The target is a solute-binding protein family 3/N-terminal domain-containing protein from Micrococcales.

Target sequence: MKPNSAWIRRGAPVSAAAAGLALVLSGCSTTAGAAVDPSCTPKHEFSTITSGTLTVAAYDFAPHLKIEGNQISGVEGELLNEIAKRECLTVTLEASGGAGAAIPSVQAGRADLAASDWWRTKARAKVVALSNPVYLDQGALVSVAGYKTIADLDGKKIGSVAGNLWNDEFSQVFGDKFSVYQDPEAAFNDLAAGRIDAVIDSVGATTARFESTPIKDAQIVPLQPDARIPVTAHPGQLNWPTKLDNTALTKAINDNIEDLRKDGTIADLLKKYGMDASAADVGEPGML

Starting minibinder sequence: MTEDERKIREEFFELMEAFASSSNNQDELEKAYQEYKKEFEDRPGFSEELIEEVYEIFRNPLH

Every structure and binding outcome here is a computed prediction, and nothing has been measured.

## Variant 1: N60→Y, L62→R

Both swaps sit in the binder's C-terminal loop. N60 touches target L165 and hydrogen-bonds to R124 through its backbone, while L62 lies against target Y59, G163 and N164. With these swaps, the binder likely ranks above the starting design, and it becomes the template, the best design so far, on which further swaps are made.

Y60 adds a hydrogen bond to target D168. R62 reaches target F61 and V161, hydrogen-bonds to N164, adds a backbone bond with L165 and forms a salt bridge with D201. Arginine's length and charge probably suit this polar site, though either swap could contribute.

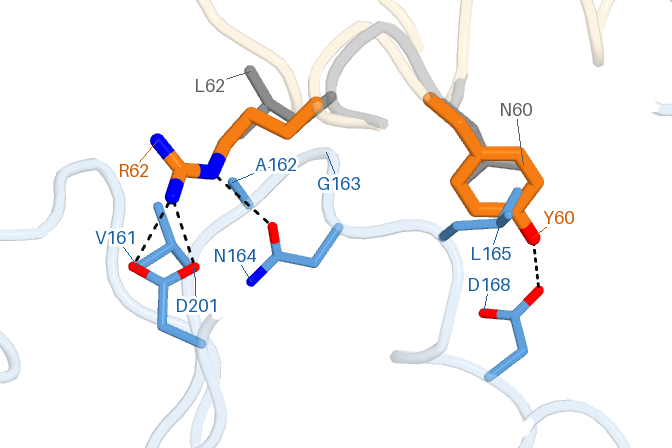
L62→R and N60→Y near target N164, L165, D168 and D201, with old side chains in gray, new ones in orange and target residues in blue. These views use one predicted model apiece and draw its polar contacts as dashes; the text follows the consensus of the predictions, so the two can differ.

## Variant 2: Y60→L, R62→S, H63→P

Binder Y60 bonds to target D168, and R62 to D201. The terminal H63 nestles among target F61, W119, L165 and W166 and hydrogen-bonds to N164 and S202. This variant is predicted to lose much of its affinity.

It has no reliable placement on the target. Serine cannot supply the salt bridge, and proline lacks both histidine's polar ring and a backbone NH, so the loop probably loses several anchors together.

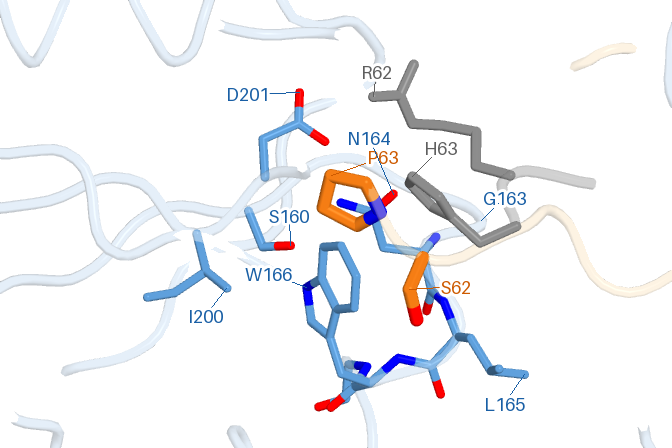
H63→P and R62→S laid onto the template's pose, near target N164, L165, W166 and D201.

## Variant 3: Q26→R, R62→T

Binder Q26, in helix 2, touches target A162, while R62 reaches to D201. Once these swaps are made, the modelled binder holds the target more loosely, so the template stays.

R26 still touches A162, but T62 only grazes its surroundings, without the salt bridge or the backbone bonds to target G163 and L165. The short threonine is the likelier cause, although it is not tested alone.

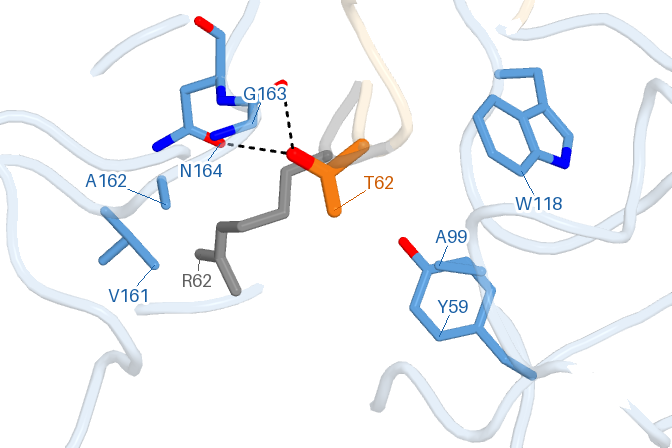
R62→T near target Y59, V161, G163 and N164.

## Variant 4: Y60→N

This swap restores the binder's original residue in place of the tyrosine that touches target N164 and L165 and bonds to D168. The predicted interface is about as stable as before, and the template keeps Y60.

N60 loses the D168 bond but retains the L165 contact and the backbone bond to R124. The tyrosine therefore seems dispensable, which points to R62 as the source of the gain in variant 1.

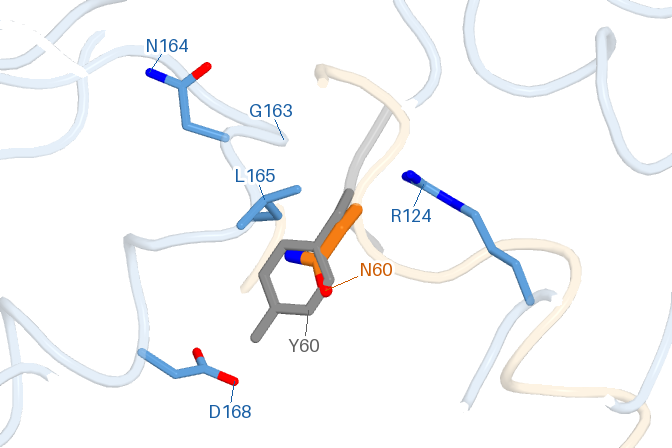
Y60→N near target R124, N164, L165 and D168.

## Variant 5: P61→V

Binder P61 rests on target A99 and G163, with a backbone hydrogen bond to Y59. With P61→V, the binder likely ranks above the template, and the swap is carried forward.

V61 keeps the Y59 bond, touches A99 and G100, and forms a backbone-to-backbone hydrogen bond with G163. Unlike proline, valine has a backbone NH to donate, which may explain the gain. Elsewhere, binder F13 picks up target V127, and Q26 leaves A162.

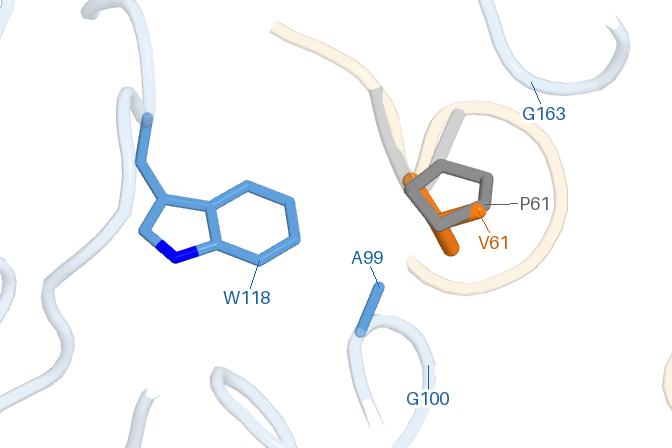
P61→V near target A99, G100 and G163.

## Variant 6: Y60→H, R62→D

Binder Y60 touches target L165 and bonds to D168, while R62 pairs with D201. The variant is expected to suffer a large loss of affinity and is dropped.

No dependable binding pose emerges. Aspartate brings a short, negative side chain to a position that had paired with a target aspartate. Since position 60 has already tolerated a change, this charge reversal is the main suspect.

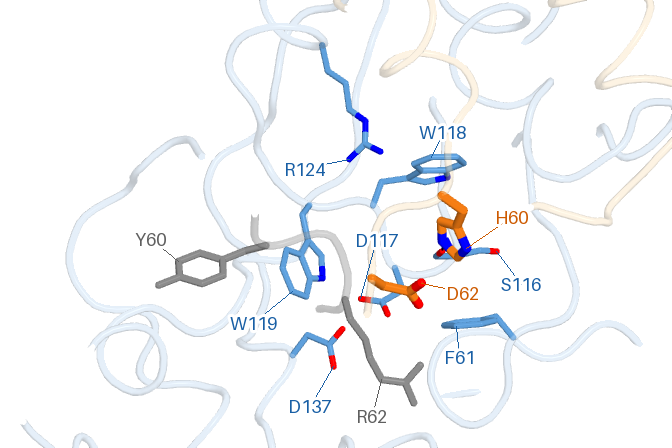
R62→D and Y60→H, with target F61, D117, W119 and R124.

## Variant 7: E10→D, Y60→N

Binder E10, in helix 1, has no lasting contact with the target, and Y60 touches target L165 and bonds to D168. With both swaps in place, the binder is predicted to bind more tightly, and it becomes the template.

D10 just brushes target Q107, and N60 again gives up the D168 bond. Binder R9 now meets target V127, and E53 forms a salt bridge with K126. Y60→N made little difference on an earlier template, so E10→D may help seat the helices, though its own contact explains little.

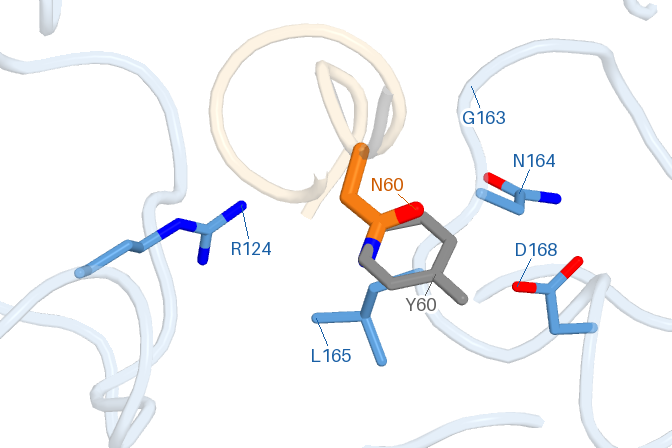
Y60→N near target R124, L165 and D168.

## Variant 8: E17→W, V61→L

Binder E17, in helix 1, touches target P104 and forms a salt bridge with R110. V61 sits against target A99 and G100 and bonds to the G163 backbone. The interface after these swaps is plausibly far less stable, and neither is kept.

W17 spreads over target A101, P104, S105 and R110 but cannot form the salt bridge. L61 lacks the G163 bond, and binder R9 and F13 come away from target V127. Either larger side chain could be displacing the binder.

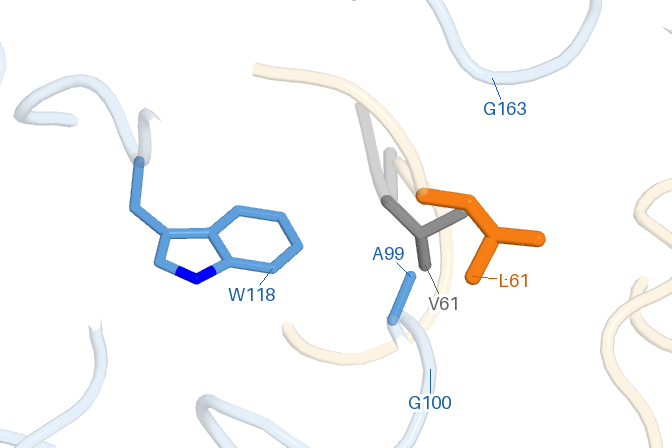
V61→L near target A99, G100 and G163.

## Variant 9: D10→R, R62→G

Binder D10 lightly touches target Q107, while R62 lies along V161, G163 and N164 and pairs with D201. With these swaps, the binder likely ranks far below the template.

The prediction cannot settle on a bound arrangement. Glycine removes the whole arginine side chain and makes the loop more flexible, which probably accounts for much of the loss. The charge reversal at position 10 may add to it.

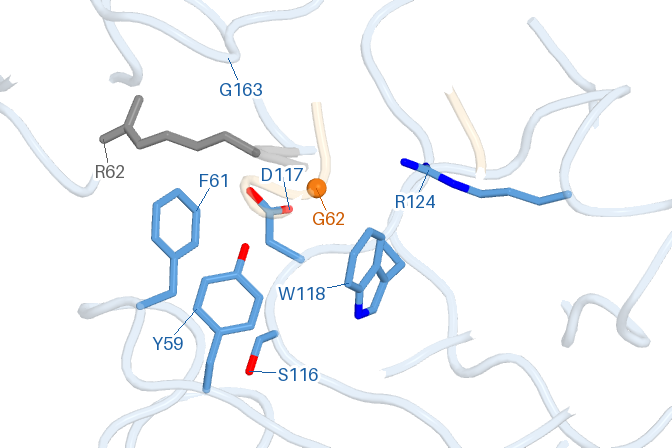
R62→G near target Y59, F61, D117 and G163.

## Variant 10: E17→D, Y36→K, H63→D

Binder E17 pairs with target R110, Y36 in helix 2 makes no regular target contact, and H63 sits among target F61, W119 and W166. The variant's predicted affinity falls sharply, leaving the template unchanged.

Its position on the target is unresolved. A small, charged aspartate seems a poor substitute for histidine among aromatic rings, but the shorter acid at 17 or a disturbed fold around 36 could also matter.

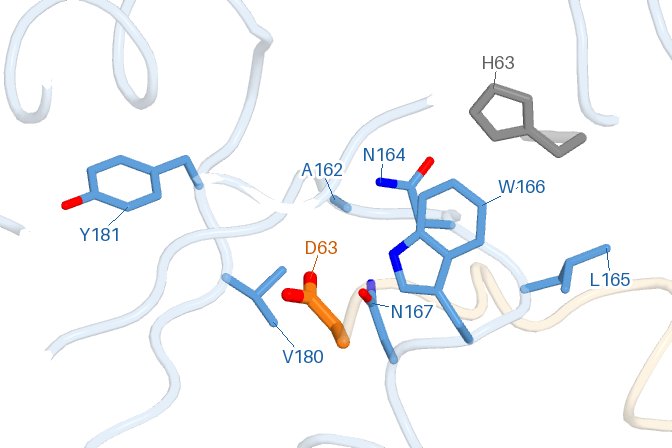
H63→D laid onto the template's pose, near target N164, L165 and W166.

## Variant 11: R6→K, F13→V, E30→K

Binder F13, in helix 1, lies against target P104, Q107 and V127, whereas R6 and E30 have no consistent target contacts. Once all three are swapped, the binder is expected to bind more tightly, and this is the new template.

V13 still touches P104 and V127, and binder D10 gains a hydrogen bond to Q107. Binder V61 loses target G100, and neither lysine engages the target. A smaller hydrophobic residue may let helix 1 settle better, but no swap is isolated.

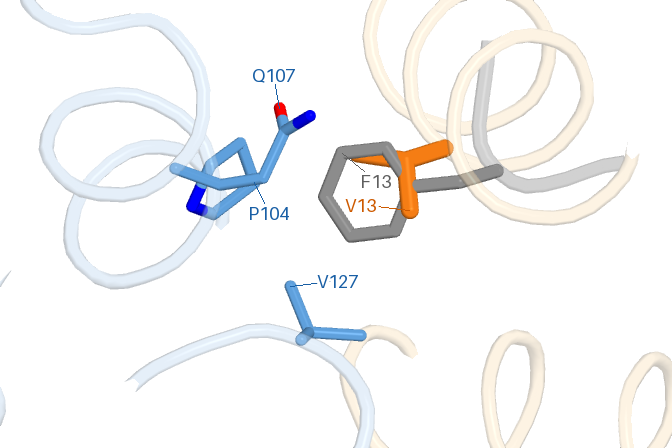
F13→V near target P104, Q107 and V127.

## Variant 12: R9→L, E17→D, F58→G

Binder R9 hydrogen-bonds to the backbone of target K126 and touches V127. E17 pairs with target R110, and both E17 and helix 3's F58 lean on P104. The modelled interface is much less stable after these swaps, which are discarded.

D17 preserves the salt bridge. L9 keeps V127 but loses the hydrogen bond, G58 no longer holds P104, and binder V13 slips off V127. Replacing an aromatic ring with glycine probably leaves a gap and weakens the helix, though the blame may be shared.

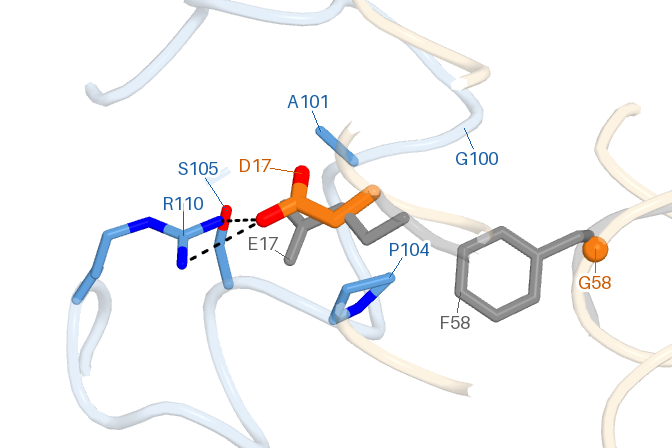
E17→D and F58→G near target A101, P104 and R110.

## Variant 13: E56→D, I57→L, N60→H

In binder helix 3, E56 touches target A123, and I57 fits among I103, A123, R124 and V127. N60 touches target L165. With these swaps, the binder likely ranks below the template, which stays.

H60 makes the same contacts as asparagine. D56 scarcely reaches A123, and L57 loses I103 and A123. The loss probably comes from helix 3, where a shorter acid and a differently branched side chain fit less closely.

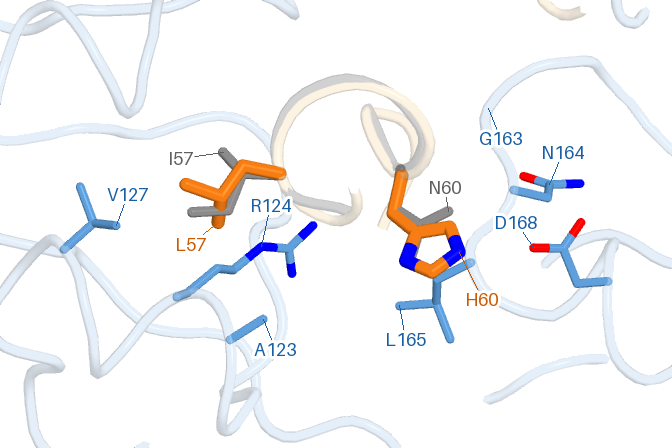
N60→H and I57→L near target A123, R124, V127 and L165.

## Variant 14: A20→S, S21→K, E53→D

Binder A20 and S21, in helix 1, make no sustained target contact. E53, in helix 3, touches target A123 and forms a salt bridge with K126. The variant gains predicted affinity, and all three swaps enter the template.

D53 keeps the same partners, S20 and K21 remain off the interface, and binder L50 now touches K126. The shorter acid might draw helix 3 closer, but the contacts do not show which swap matters.

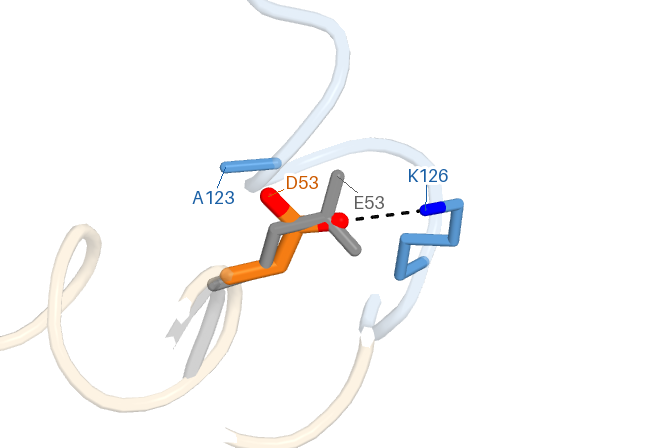
E53→D beside target A123 and K126.

## Variant 15: A18→I, D53→A, R59→K

Binder A18 has no regular target partner, D53 pairs with target K126, and R59 in helix 3 pairs with D168. With all three swapped, the binder is predicted to bind much as before, and the template is retained.

K59 keeps the D168 salt bridge, and I18 stays clear of the target. A53 still touches A123 and K126 but has no charge. Binder E49 now pairs with K126, possibly compensating.

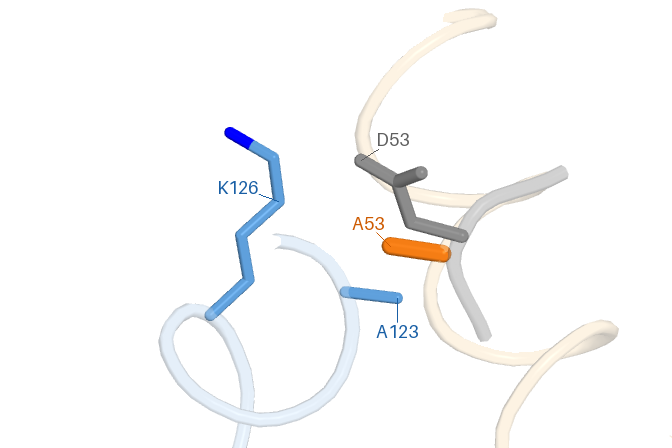
D53→A beside target A123 and K126.

## Variant 16: D53→A

Here the only swap is at binder D53, which touches target A123 and pairs with K126. The interface is plausibly as stable as before, and D53 stays in the template.

A53 touches both residues without a salt bridge, and E49 does not step in. Binder V13 also loses target V127, and I57 loses A123. The charge pair at 53 appears optional, perhaps because alanine's preference for helices offsets its loss.

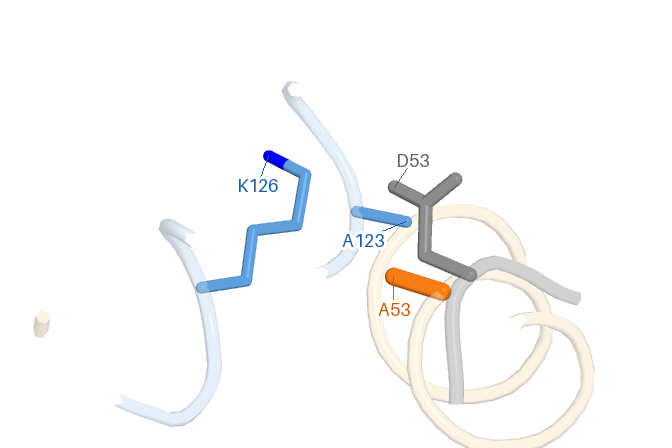
D53→A with target A123 and K126.

## Variant 17: E14→A, D53→A, E56→Q

Binder E14, in helix 1, has no persistent target contact, D53 pairs with target K126, and E56 touches A123. With these swaps, the binder likely ranks below the template, and they are not kept.

A53 and Q56 both still touch A123, but helix 1 changes partners. Binder R9 loses target K126 and V127, D10 loses its Q107 bond, and F12 and M16 meet Q107 instead. Since D53→A alone is tolerated, E14→A or E56→Q probably contributes, though neither has a local contact change that explains it.

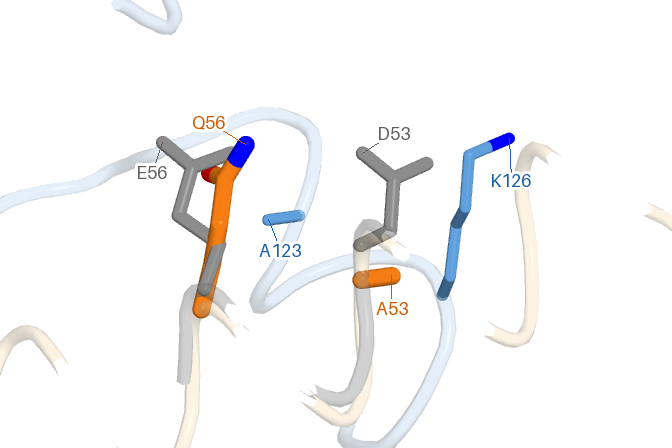
D53→A and E56→Q beside target A123 and K126.

## What the target wants

The best design is variant 14, predicted to bind far better than the starting design, with a confidently modelled interface.

Final sequence: MTEDEKKIRDEFVELMEAFSKSSNNQDELKKAYQEYKKEFEDRPGFSEELIEDVYEIFRNVRH

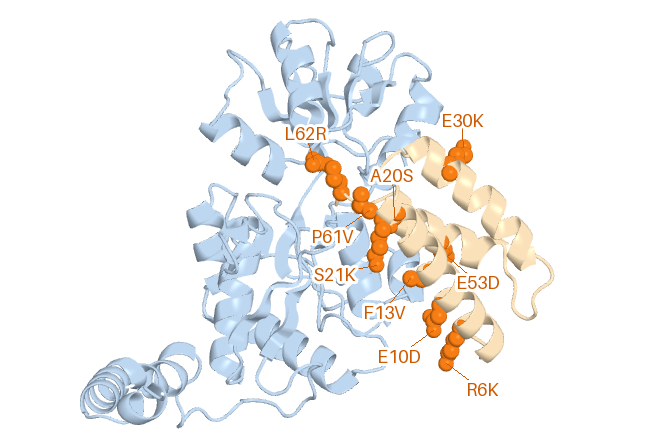
The whole final complex, with the target in pale blue, the binder in pale orange and side chains that differ from the start as orange spheres.

The predictions favor a binder anchored by its C-terminal loop. Position 62 does best with arginine, long and positive enough to pair with target D201 while its backbone bonds with G163 and L165. Position 61 favors valine, compact and able to bond with the G163 backbone. Histidine at 63 suits the aromatic and polar pocket around target W119, N164 and W166. Position 60 accepts asparagine or tyrosine.

On the helices, the predictions favor hydrophobic V13, I57 and F58 against the target surface formed by I103, P104 and V127. Around them, binder R9 bonds to the target's K126 backbone and D10 to Q107, while E17 pairs with R110. Position 59 can pair with target D168 through arginine or lysine, and position 53 tolerates losing its charge.

The predictions argue most clearly against short or acidic residues at 62 and against replacing H63. They also disfavor added bulk at 17 and 61, glycine at 58, leucine at 57 and changes to E56. All these warnings come from combined swaps, so the cost of each alone remains uncertain.